# Computational Optimisation of a Three-Helix Minibinder against FlgB

## Starting design and its placement

The target was FlgB, a bacterial protein that forms part of the rod of the flagellar basal body. The binder was a 63-residue minibinder built from three helices. Neither the complexes nor the rankings were measured: each interface was modelled by computer, and its effect on binding was predicted by scoring that model. Whether any of these designs binds FlgB in reality is unknown.

Target sequence (FlgB): MSLFYGNGVALTEKTLDLLWGRQNLTVNNIANVDTPNYKSKYLTFENELLHRISTAEQGGRKKVAIGNAIQSQRARIHSTKNESSRLDGNNVDMDQEQVELVKTTYAYQYMVNSVNNDLRRLMAAAKSF

Starting binder sequence: MDVDSINAITRIVGLAYADGKLSDEDTEIIFEILLEDLEEDPDDPFADDVKSSIEELLSIVRS

In silico complex, binder last:
Amino acid sequence: MSLFYGNGVALTEKTLDLLWGRQNLTVNNIANVDTPNYKSKYLTFENELLHRISTAEQGGRKKVAIGNAIQSQRARIHSTKNESSRLDGNNVDMDQEQVELVKTTYAYQYMVNSVNNDLRRLMAAAKSF
Amino acid sequence: MDVDSINAITRIVGLAYADGKLSDEDTEIIFEILLEDLEEDPDDPFADDVKSSIEELLSIVRS
């Protein structure tokens, strides 16, 4: 933490922390694929963070309000309620967890890396589907 | 809002869109807001690069 950080740096750091948490949660789901009654968990943050920033921008003292929105953002952890066909009550879907791990790892590495061409290619691919 | 913050938000929005966590409509609205903010504070030398990036991403969402 630095007293001299701007909102852009703070936002990047917060997002990296949240993506790291999401990655760890996905790894924990995978590690618990054989744990009886385990329900996979997932982490959300993007919609809430962007909504808080949008609301803060509409108010007065925008720089301070946006900084507060960034600092107040926390991970939201949810347990899945997907029905399980497994006899042990575990609902971990390994294919889905592995996809989520790859997507979260890419998002983390992209946020560390500043290359705009990567983002453009990712969005173009997502739109084409 | 300063240019570094706009750039950081742009990156987060683009990733969330690509990851299927934002709709086309929400993504478009957010990018339009960011462009308006960028035009109100054009003194940063990085602003033209960020503006071009947002416009490129916006054209993908609209296609």

In the starting model, helix 1 of the binder supplied most of the contacts. Near its beginning, Ala8 lay against Gly8 and Leu11 of the target, and Ile12 against target Leu11 and Thr15. Further along, binder Leu15 packed against target Ala107, Tyr110 and Met111. Binder Arg11 also packed on Tyr110 and Met111, and its side chain hydrogen-bonded to their backbone. Binder Val13 met target Leu50, while binder Asp19 formed a salt bridge with target Lys103. Helix 2 contributed Phe31, against target Met123. Helix 3 ran beside the C-terminal part of the target, where binder Glu56, Leu57 and Ile60 lay close to Arg120 and its neighbours. In what follows, each candidate was compared with the parent sequence, meaning the best design found up to that point.

## 1. Asp19→Glu

The first candidate carried the single substitution Asp19→Glu, late in helix 1. The variant was set against the parent sequence, and its predicted binding was indistinguishable. In the parent, Asp19 packed on target Lys103, formed a salt bridge with it, and received further support from a hydrogen bond made by its own backbone. It also sat near target Glu100, a like charge. In the model, the longer Glu19 left Lys103 and came close to target Glu46, another like charge. Since losing the ion pair carried no predicted cost, that pair probably contributed little. The parent was retained.

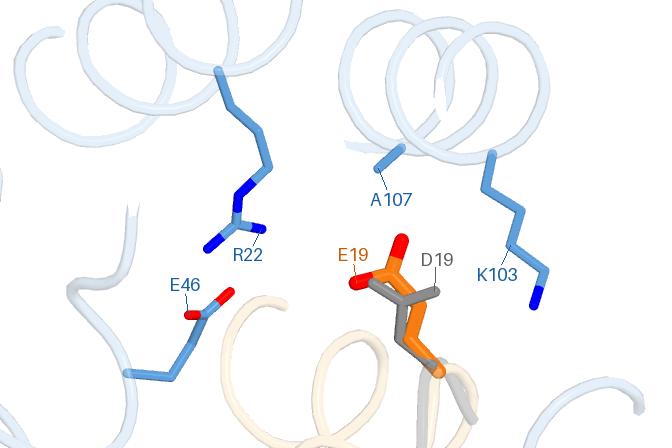
Close-up of Asp19→Glu, with the old side chain in gray, the new one in orange and target residues Arg22, Glu46, Lys103 and Ala107 in blue. Throughout, dashed lines are the polar contacts of just the one model drawn; the text follows the consensus of the predictions, so the two can differ.

## 2. Asp4→Gly, Asp37→Asn and Glu56→Leu

This candidate combined Asp4→Gly in helix 1, Asp37→Asn in helix 2 and Glu56→Leu in helix 3. Relative to the parent sequence, the combination was predicted to be detrimental to binding the target. In the parent, Asp4 made only marginal contact with target Gly8, Asp37 lay near the like-charged Glu57 of the target, and Glu56 packed on target Arg120 and formed a salt bridge with it. The modelling did not settle the triple variant into a reliable position, so its new contacts could not be read. Glycine tends to loosen helices, and leucine cannot pair with arginine; either may have contributed, but the three effects could not be separated. The parent was retained.

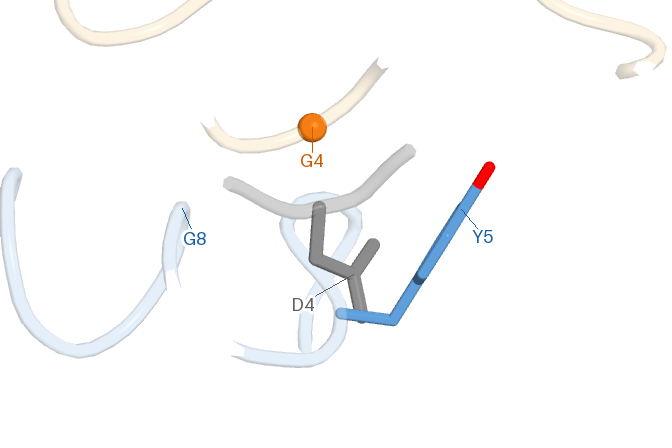
Close-up of Asp4→Gly, with target residues Tyr5 and Gly8.

## 3. Ser5→Leu

Here a single residue near the start of helix 1 was altered, Ser5→Leu. When it was introduced into the parent sequence, predicted binding to the target was improved by a large margin. Ser5 had only grazed target Asn7, Gly8 and Leu11. Leu5 packed firmly against all three and also reached target Ile66. The likely reason is that a larger, apolar side chain filled a space bordered by Leu11 and Ile66, which the small, polar serine had left largely unused. The Leu5 design became the new parent.

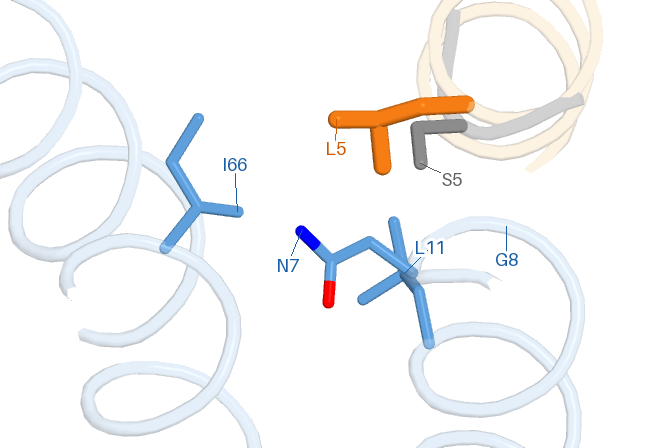
Close-up of Ser5→Leu, with target residues Asn7, Gly8, Leu11 and Ile66.

## 4. Leu5→Ser, Ser53→Leu and Ile54→Thr

This candidate returned position 5 to serine (Leu5→Ser) and added two substitutions in helix 3, Ser53→Leu and Ile54→Thr. It was predicted to be a much weaker binder than the parent sequence. Ser5 again only brushed target Asn7, Gly8 and Leu11, and the contact with Ile66 disappeared. Leu53 gained packing on target Asn116 and Arg120, and binder Glu56 regained its packing and salt bridge with Arg120. Position 54 made no lasting contact in either form. The backbone hydrogen bond from binder Lys21 to target Asn47 was lost. The previous comparison had isolated position 5, so the loss of Leu5 was probably a major part of the decline, although the shares of the other two changes remained unknown. The parent was retained.

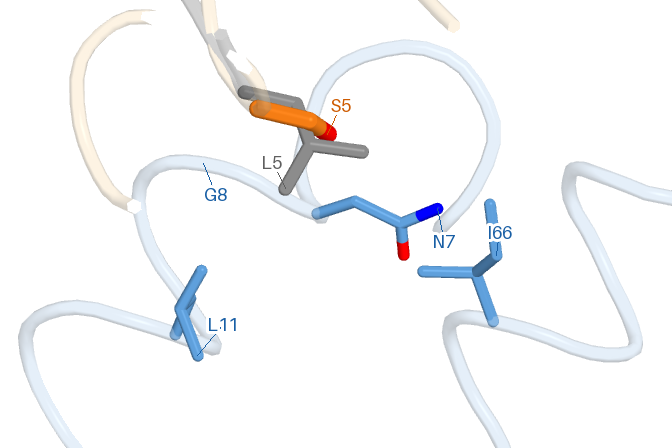
Close-up of Leu5→Ser, with target residues Asn7, Gly8, Leu11 and Ile66.

## 5. Asn7→Tyr

The next substitution, Asn7→Tyr, also lay in helix 1. Set against the parent sequence, the variant was predicted to bind about equally well. Asn7 had made no lasting contact with the target, and the much larger Tyr7 achieved only a light touch on target Ser114. The added aromatic ring therefore seems to have found too little surface to matter. The parent was retained.

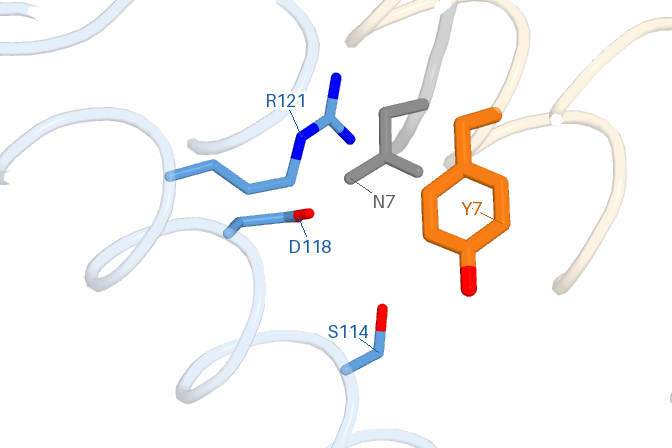
Close-up of Asn7→Tyr, with target residues Ser114, Asp118 and Arg121.

## 6. Ile30→Phe

In helix 2, Ile30→Phe was introduced alone. Relative to the parent sequence, this substitution was predicted to be beneficial for binding the target. Ile30 had only skimmed target Leu50, whereas Phe30 packed on both Leu50 and His51. Elsewhere, binder Met1 gained packing on target Ile66, Asp19 on Lys103, and Asp26 a hydrogen bond to Asn47, while the backbone hydrogen bond from Lys21 to Asn47 was lost. The broader, aromatic side chain probably helped by covering more of the surface around Leu50 and His51. The Phe30 design became the new parent.

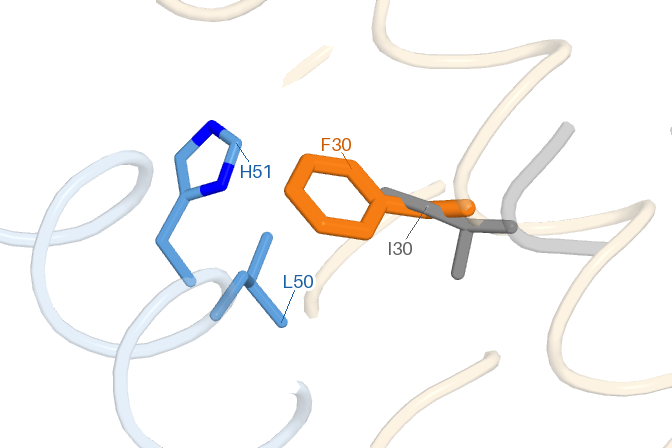
Close-up of Ile30→Phe, with target residues Leu50 and His51.

## 7. Lys51→Arg

This candidate carried Lys51→Arg, in helix 3. With the substitution introduced into the parent sequence, predicted binding was left essentially unchanged. Neither side chain made a lasting contact with FlgB, and both are positively charged. A conservative exchange away from the interface would be expected to have little effect. The parent was retained.

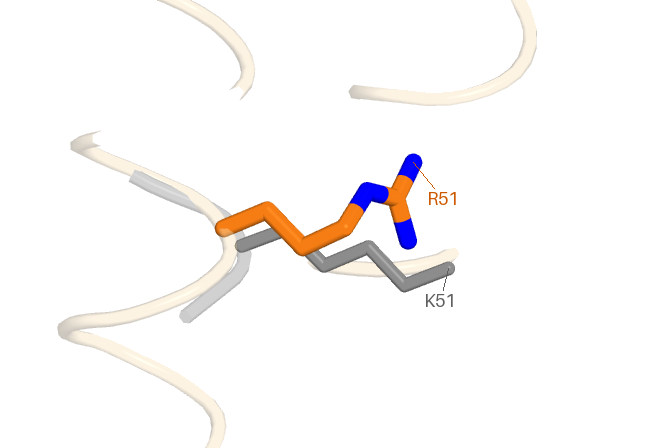
Close-up of Lys51→Arg, with no target residue close enough to be drawn.

## 8. Glu56→Gln

Position 56 in helix 3 was examined through the single substitution Glu56→Gln. The variant was predicted to be comparable to the parent sequence. Glu56 had formed a salt bridge with target Arg120; Gln56 replaced it with a hydrogen bond and packing on the same residue. Binder Asp19 lost its packing on target Lys103. Glutamine is uncharged but still polar, so a hydrogen bond may have made up for the missing ion pair. The parent was retained.

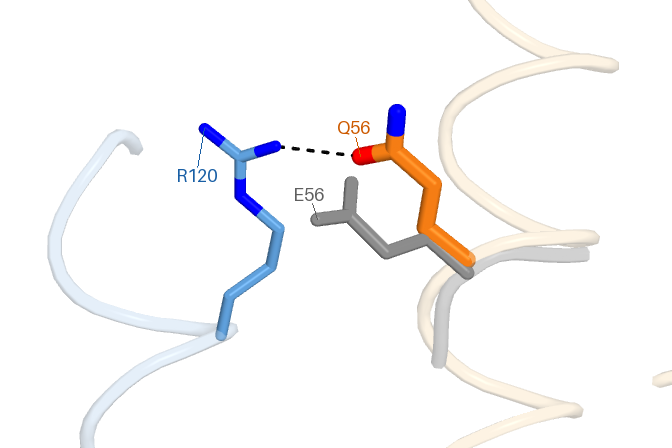
Close-up of Glu56→Gln, with target residue Arg120.

## 9. Ala8→Glu, Leu22→Ile and Phe31→Leu

Three substitutions were combined here: Ala8→Glu in helix 1, Leu22→Ile in the loop after it, and Phe31→Leu in helix 2. Set against the parent sequence, the variant was predicted to be far inferior. In the parent, Ala8 packed on target Gly8, Leu22 on target Asn47 and Phe31 on target Met123. No dependable placement emerged for the variant, so the replacement contacts were unknown. The most conspicuous change was the arrival of a larger, charged glutamate where a small alanine had fitted against Gly8, and this may have been disruptive, but the combination did not isolate it. The parent was retained.

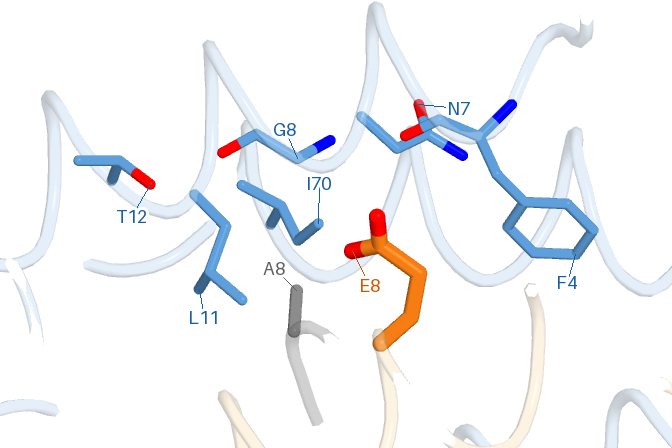
Close-up of Ala8→Glu, with target residues Phe4, Asn7, Gly8, Leu11, Thr12 and Ile70.

## 10. Ile60→Tyr

Near the end of helix 3, Ile60→Tyr was tested alone. Relative to the parent sequence, it was predicted to be neutral for binding the target. Ile60 had packed on target Arg120 and Met123. Tyr60 packed instead on target Ala124, and its backbone hydrogen-bonded to Lys127. Binder Ser63 also gained a hydrogen bond to Lys127, whereas Leu5 lost its packing on Leu11 and Asp24 its salt bridge with Lys127. The gains and losses may have offset one another. The parent was retained.

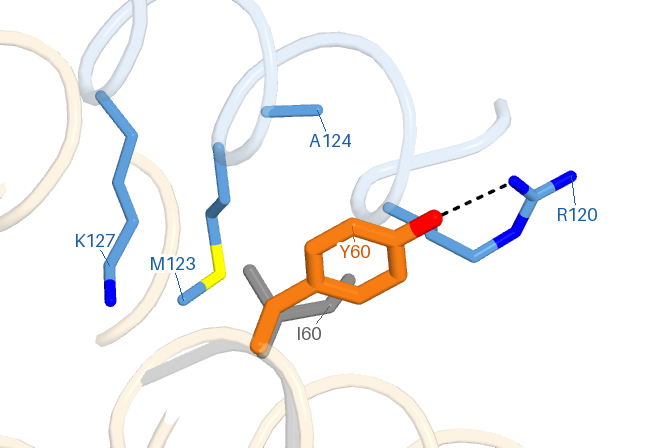
Close-up of Ile60→Tyr, with target residues Arg120, Met123, Ala124 and Lys127.

## 11. Glu56→Ile

Position 56 was altered again, this time as Glu56→Ile. Introduced into the parent sequence, the substitution left predicted binding essentially unchanged. The salt bridge between Glu56 and target Arg120 was removed, and Ile56 made no lasting contact in its place. The ion pair therefore appeared dispensable in this parent. The parent was retained.

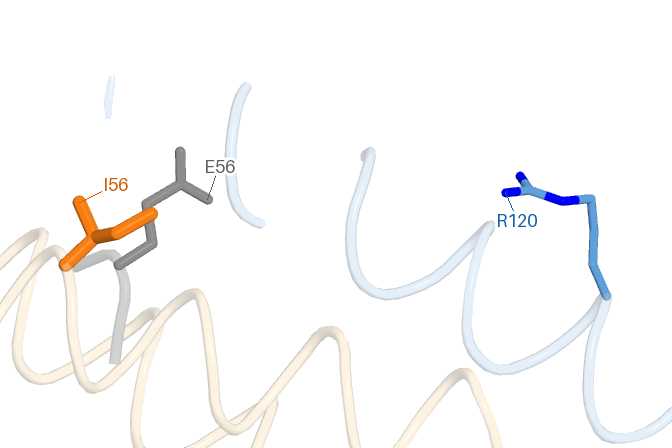
Close-up of Glu56→Ile, with target residue Arg120.

## 12. Ser63→Asp

The binder's final residue was changed by Ser63→Asp. This candidate was predicted to perform on a par with the parent sequence. The backbone of Ser63 had hydrogen-bonded to target Lys127; Asp63 made no lasting contact, despite a negative charge that might have suited lysine. Leu5 also lost its packing on target Leu11. The contact at the chain end probably added little to the predicted binding. The parent was retained.

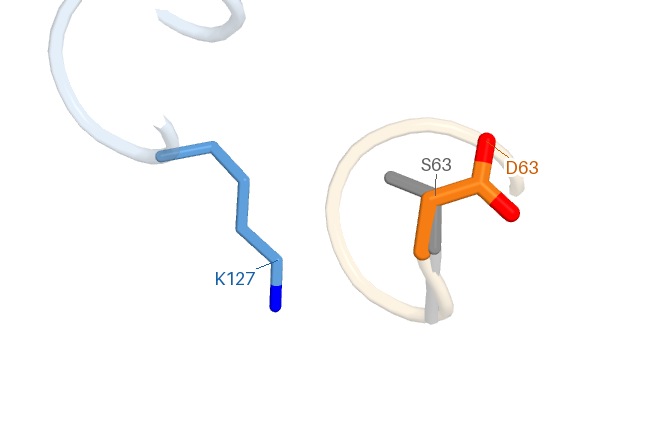
Close-up of Ser63→Asp, with target residue Lys127.

## 13. Ala18→Ile

In the second half of helix 1, Ala18→Ile was introduced. The variant was set against the parent sequence, and no clear difference in predicted binding was found. Ala18 had packed on target Leu122, and the larger Ile18 kept that contact while adding Met123. The extra apolar contact brought no discernible benefit, and the contacts alone did not explain why. The parent was retained.

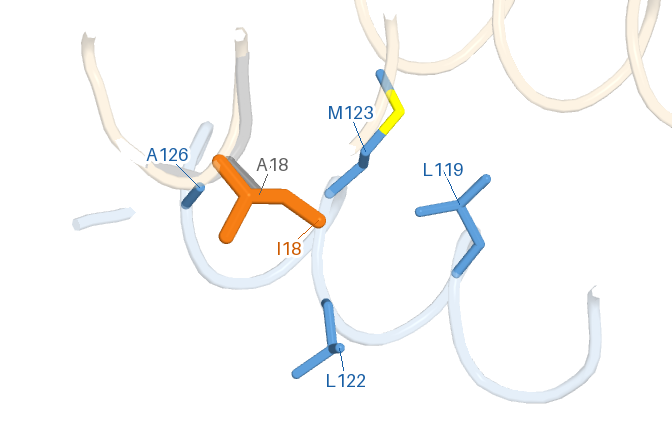
Close-up of Ala18→Ile, with target residues Leu119, Leu122, Met123 and Ala126.

## 14. Arg11→Val

This candidate carried Arg11→Val, in the middle of helix 1. Relative to the parent sequence, the substitution was predicted to be detrimental to binding the target. The side chain of Arg11 had hydrogen-bonded to the backbone of target Tyr110 and Asn113 while packing on Tyr110 and Asn116. Val11 retained only packing, on target Met111. At Asn47, a backbone hydrogen bond from Lys21 replaced one from Asp26. Valine is shorter and its side chain cannot hydrogen-bond, which probably accounts for the decline. The parent was retained.

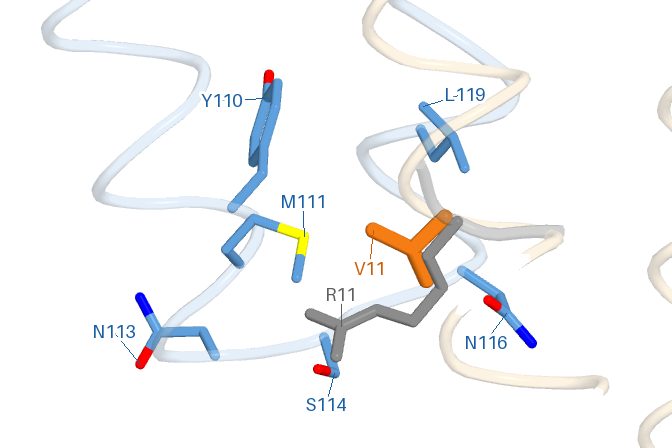
Close-up of Arg11→Val, with target residues Tyr110, Met111, Asn113, Ser114, Asn116 and Leu119.

## 15. Phe30→Gln, Phe31→His and Ile60→His

Two neighbouring positions in helix 2 and one in helix 3 were altered together: Phe30→Gln, Phe31→His and Ile60→His. With all three introduced, predicted binding to the target was weakened. Gln30 still packed on target Leu50 but no longer on His51. His31 lost the contact with Met123, and His60 lost those with Arg120 and Met123. Binder Arg11 gained packing on Ser114, but Met1 lost Ile66, Asp24 its salt bridge with Lys127, and Leu57 its packing on Arg120. Replacing three apolar side chains with more polar ones probably reduced the apolar contact, though the individual contributions remained unresolved. The parent was retained.

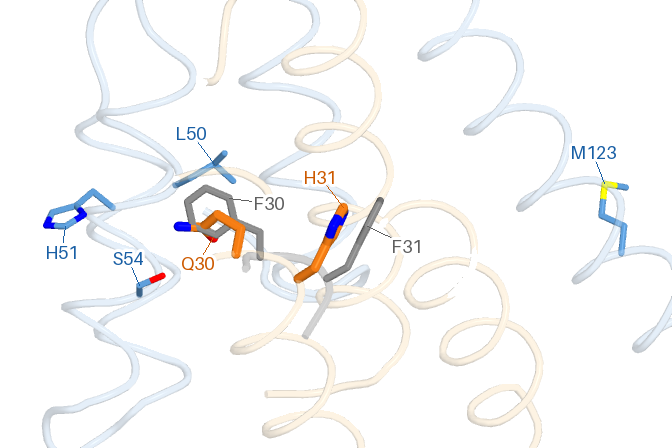
Close-up of Phe30→Gln and Phe31→His, with target residues Leu50, His51, Ser54 and Met123.

## 16. Val13→Thr, Asp41→Phe and Ile60→Asn

This candidate combined Val13→Thr in helix 1, Asp41→Phe in the loop before helix 3 and Ile60→Asn in helix 3. It was predicted to be a stronger binder than the parent sequence. The contacts offered little explanation. Thr13 touched target Leu50 more lightly than Val13 had, position 41 made no lasting contact before or after, and Asn60 lost the packing on Arg120 and Met123. Phe31 and Leu57 also lost contacts with Met123 and Arg120 respectively, as did Asp24 with Lys127; the only gain was packing of Arg11 on Ser114. Which substitution was responsible could not be determined. The triple variant became the new parent.

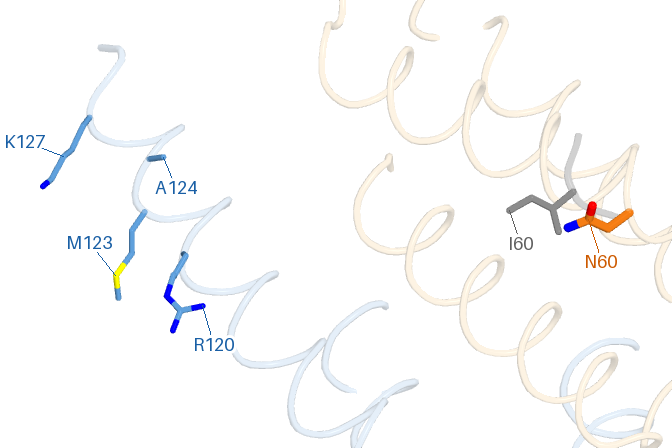
Close-up of Ile60→Asn, with target residues Arg120, Met123, Ala124 and Lys127.

## 17. Phe30→Asp

Position 30 was revisited with the single substitution Phe30→Asp. Set against the parent sequence, the variant was predicted to be markedly inferior. Phe30 had packed on target Leu50 and His51; Asp30 made no lasting contact. In helix 1, Ala8 gained packing on Leu11 and Ile12 on Leu50, but Ile9 lost Leu11, Ile12 lost Met111, and Asp19 came near the like-charged Glu46. Lys21 also lost its packing on Arg22. A small, charged side chain is poorly suited to the apolar surface of Leu50, which probably explains much of the loss. The parent was retained.

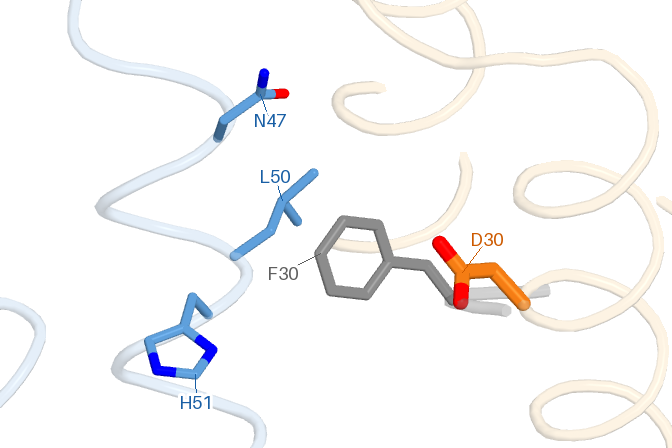
Close-up of Phe30→Asp, with target residues Asn47, Leu50 and His51.

## The final design

The best design overall was therefore the parent established by candidate 16, which carried Ser5→Leu, Ile30→Phe, Val13→Thr, Asp41→Phe and Ile60→Asn. It was predicted to bind far better than the starting design, and its modelled interface was well defined.

Final binder sequence: MDVDLINAITRITGLAYADGKLSDEDTEIFFEILLEDLEEFPDDPFADDVKSSIEELLSNVRS

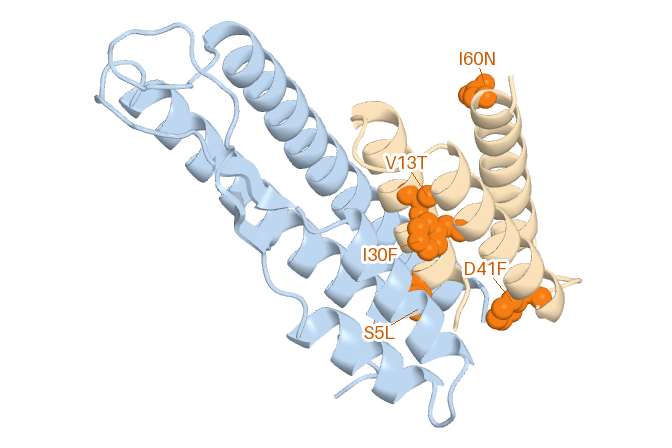
The whole final complex, with the target in pale blue, the binder in pale orange and the side chains that differ from the start as orange spheres.

## What this target wants from a binder

The predictions favoured a binder whose first helix carried the interface, supported by an aromatic residue from the second. At position 5, they favoured a medium-sized apolar side chain: leucine filled the space beside target Asn7, Gly8, Leu11 and Ile66, and serine did not. At position 30, phenylalanine suited target Leu50 and His51 better than isoleucine, and aspartate was strongly disfavoured. Glutamine there also accompanied a decline, but only alongside other changes.

At position 11, the predictions favoured a long side chain able to hydrogen-bond. In the final model, Arg11 packed on target Tyr110, Met111 and Ser114, and paired with Ser114 and Asp118. Around it, binder Ile9, Ile12 and Leu15 covered target Leu11, Thr15, Tyr110 and Met111; these apolar residues were never varied, so their importance was inferred from contacts alone. Ala8 fitted closely against target Gly8, and a bulky charged residue there is best avoided, although glutamate was tried only in combination.

Contacts with the C-terminal end of the target mattered less. Changes at position 56 to glutamine or isoleucine, at 60 to tyrosine and at 63 to aspartate were all predicted to be neutral, as was enlarging Ala18. The gain that accompanied Thr13, Phe41 and Asn60 should be credited only to the set. Overall, the predictions favoured apolar packing near Leu11, Ile66 and Leu50 and a hydrogen-bonding arginine near Tyr110, over additional ion pairs at the edge.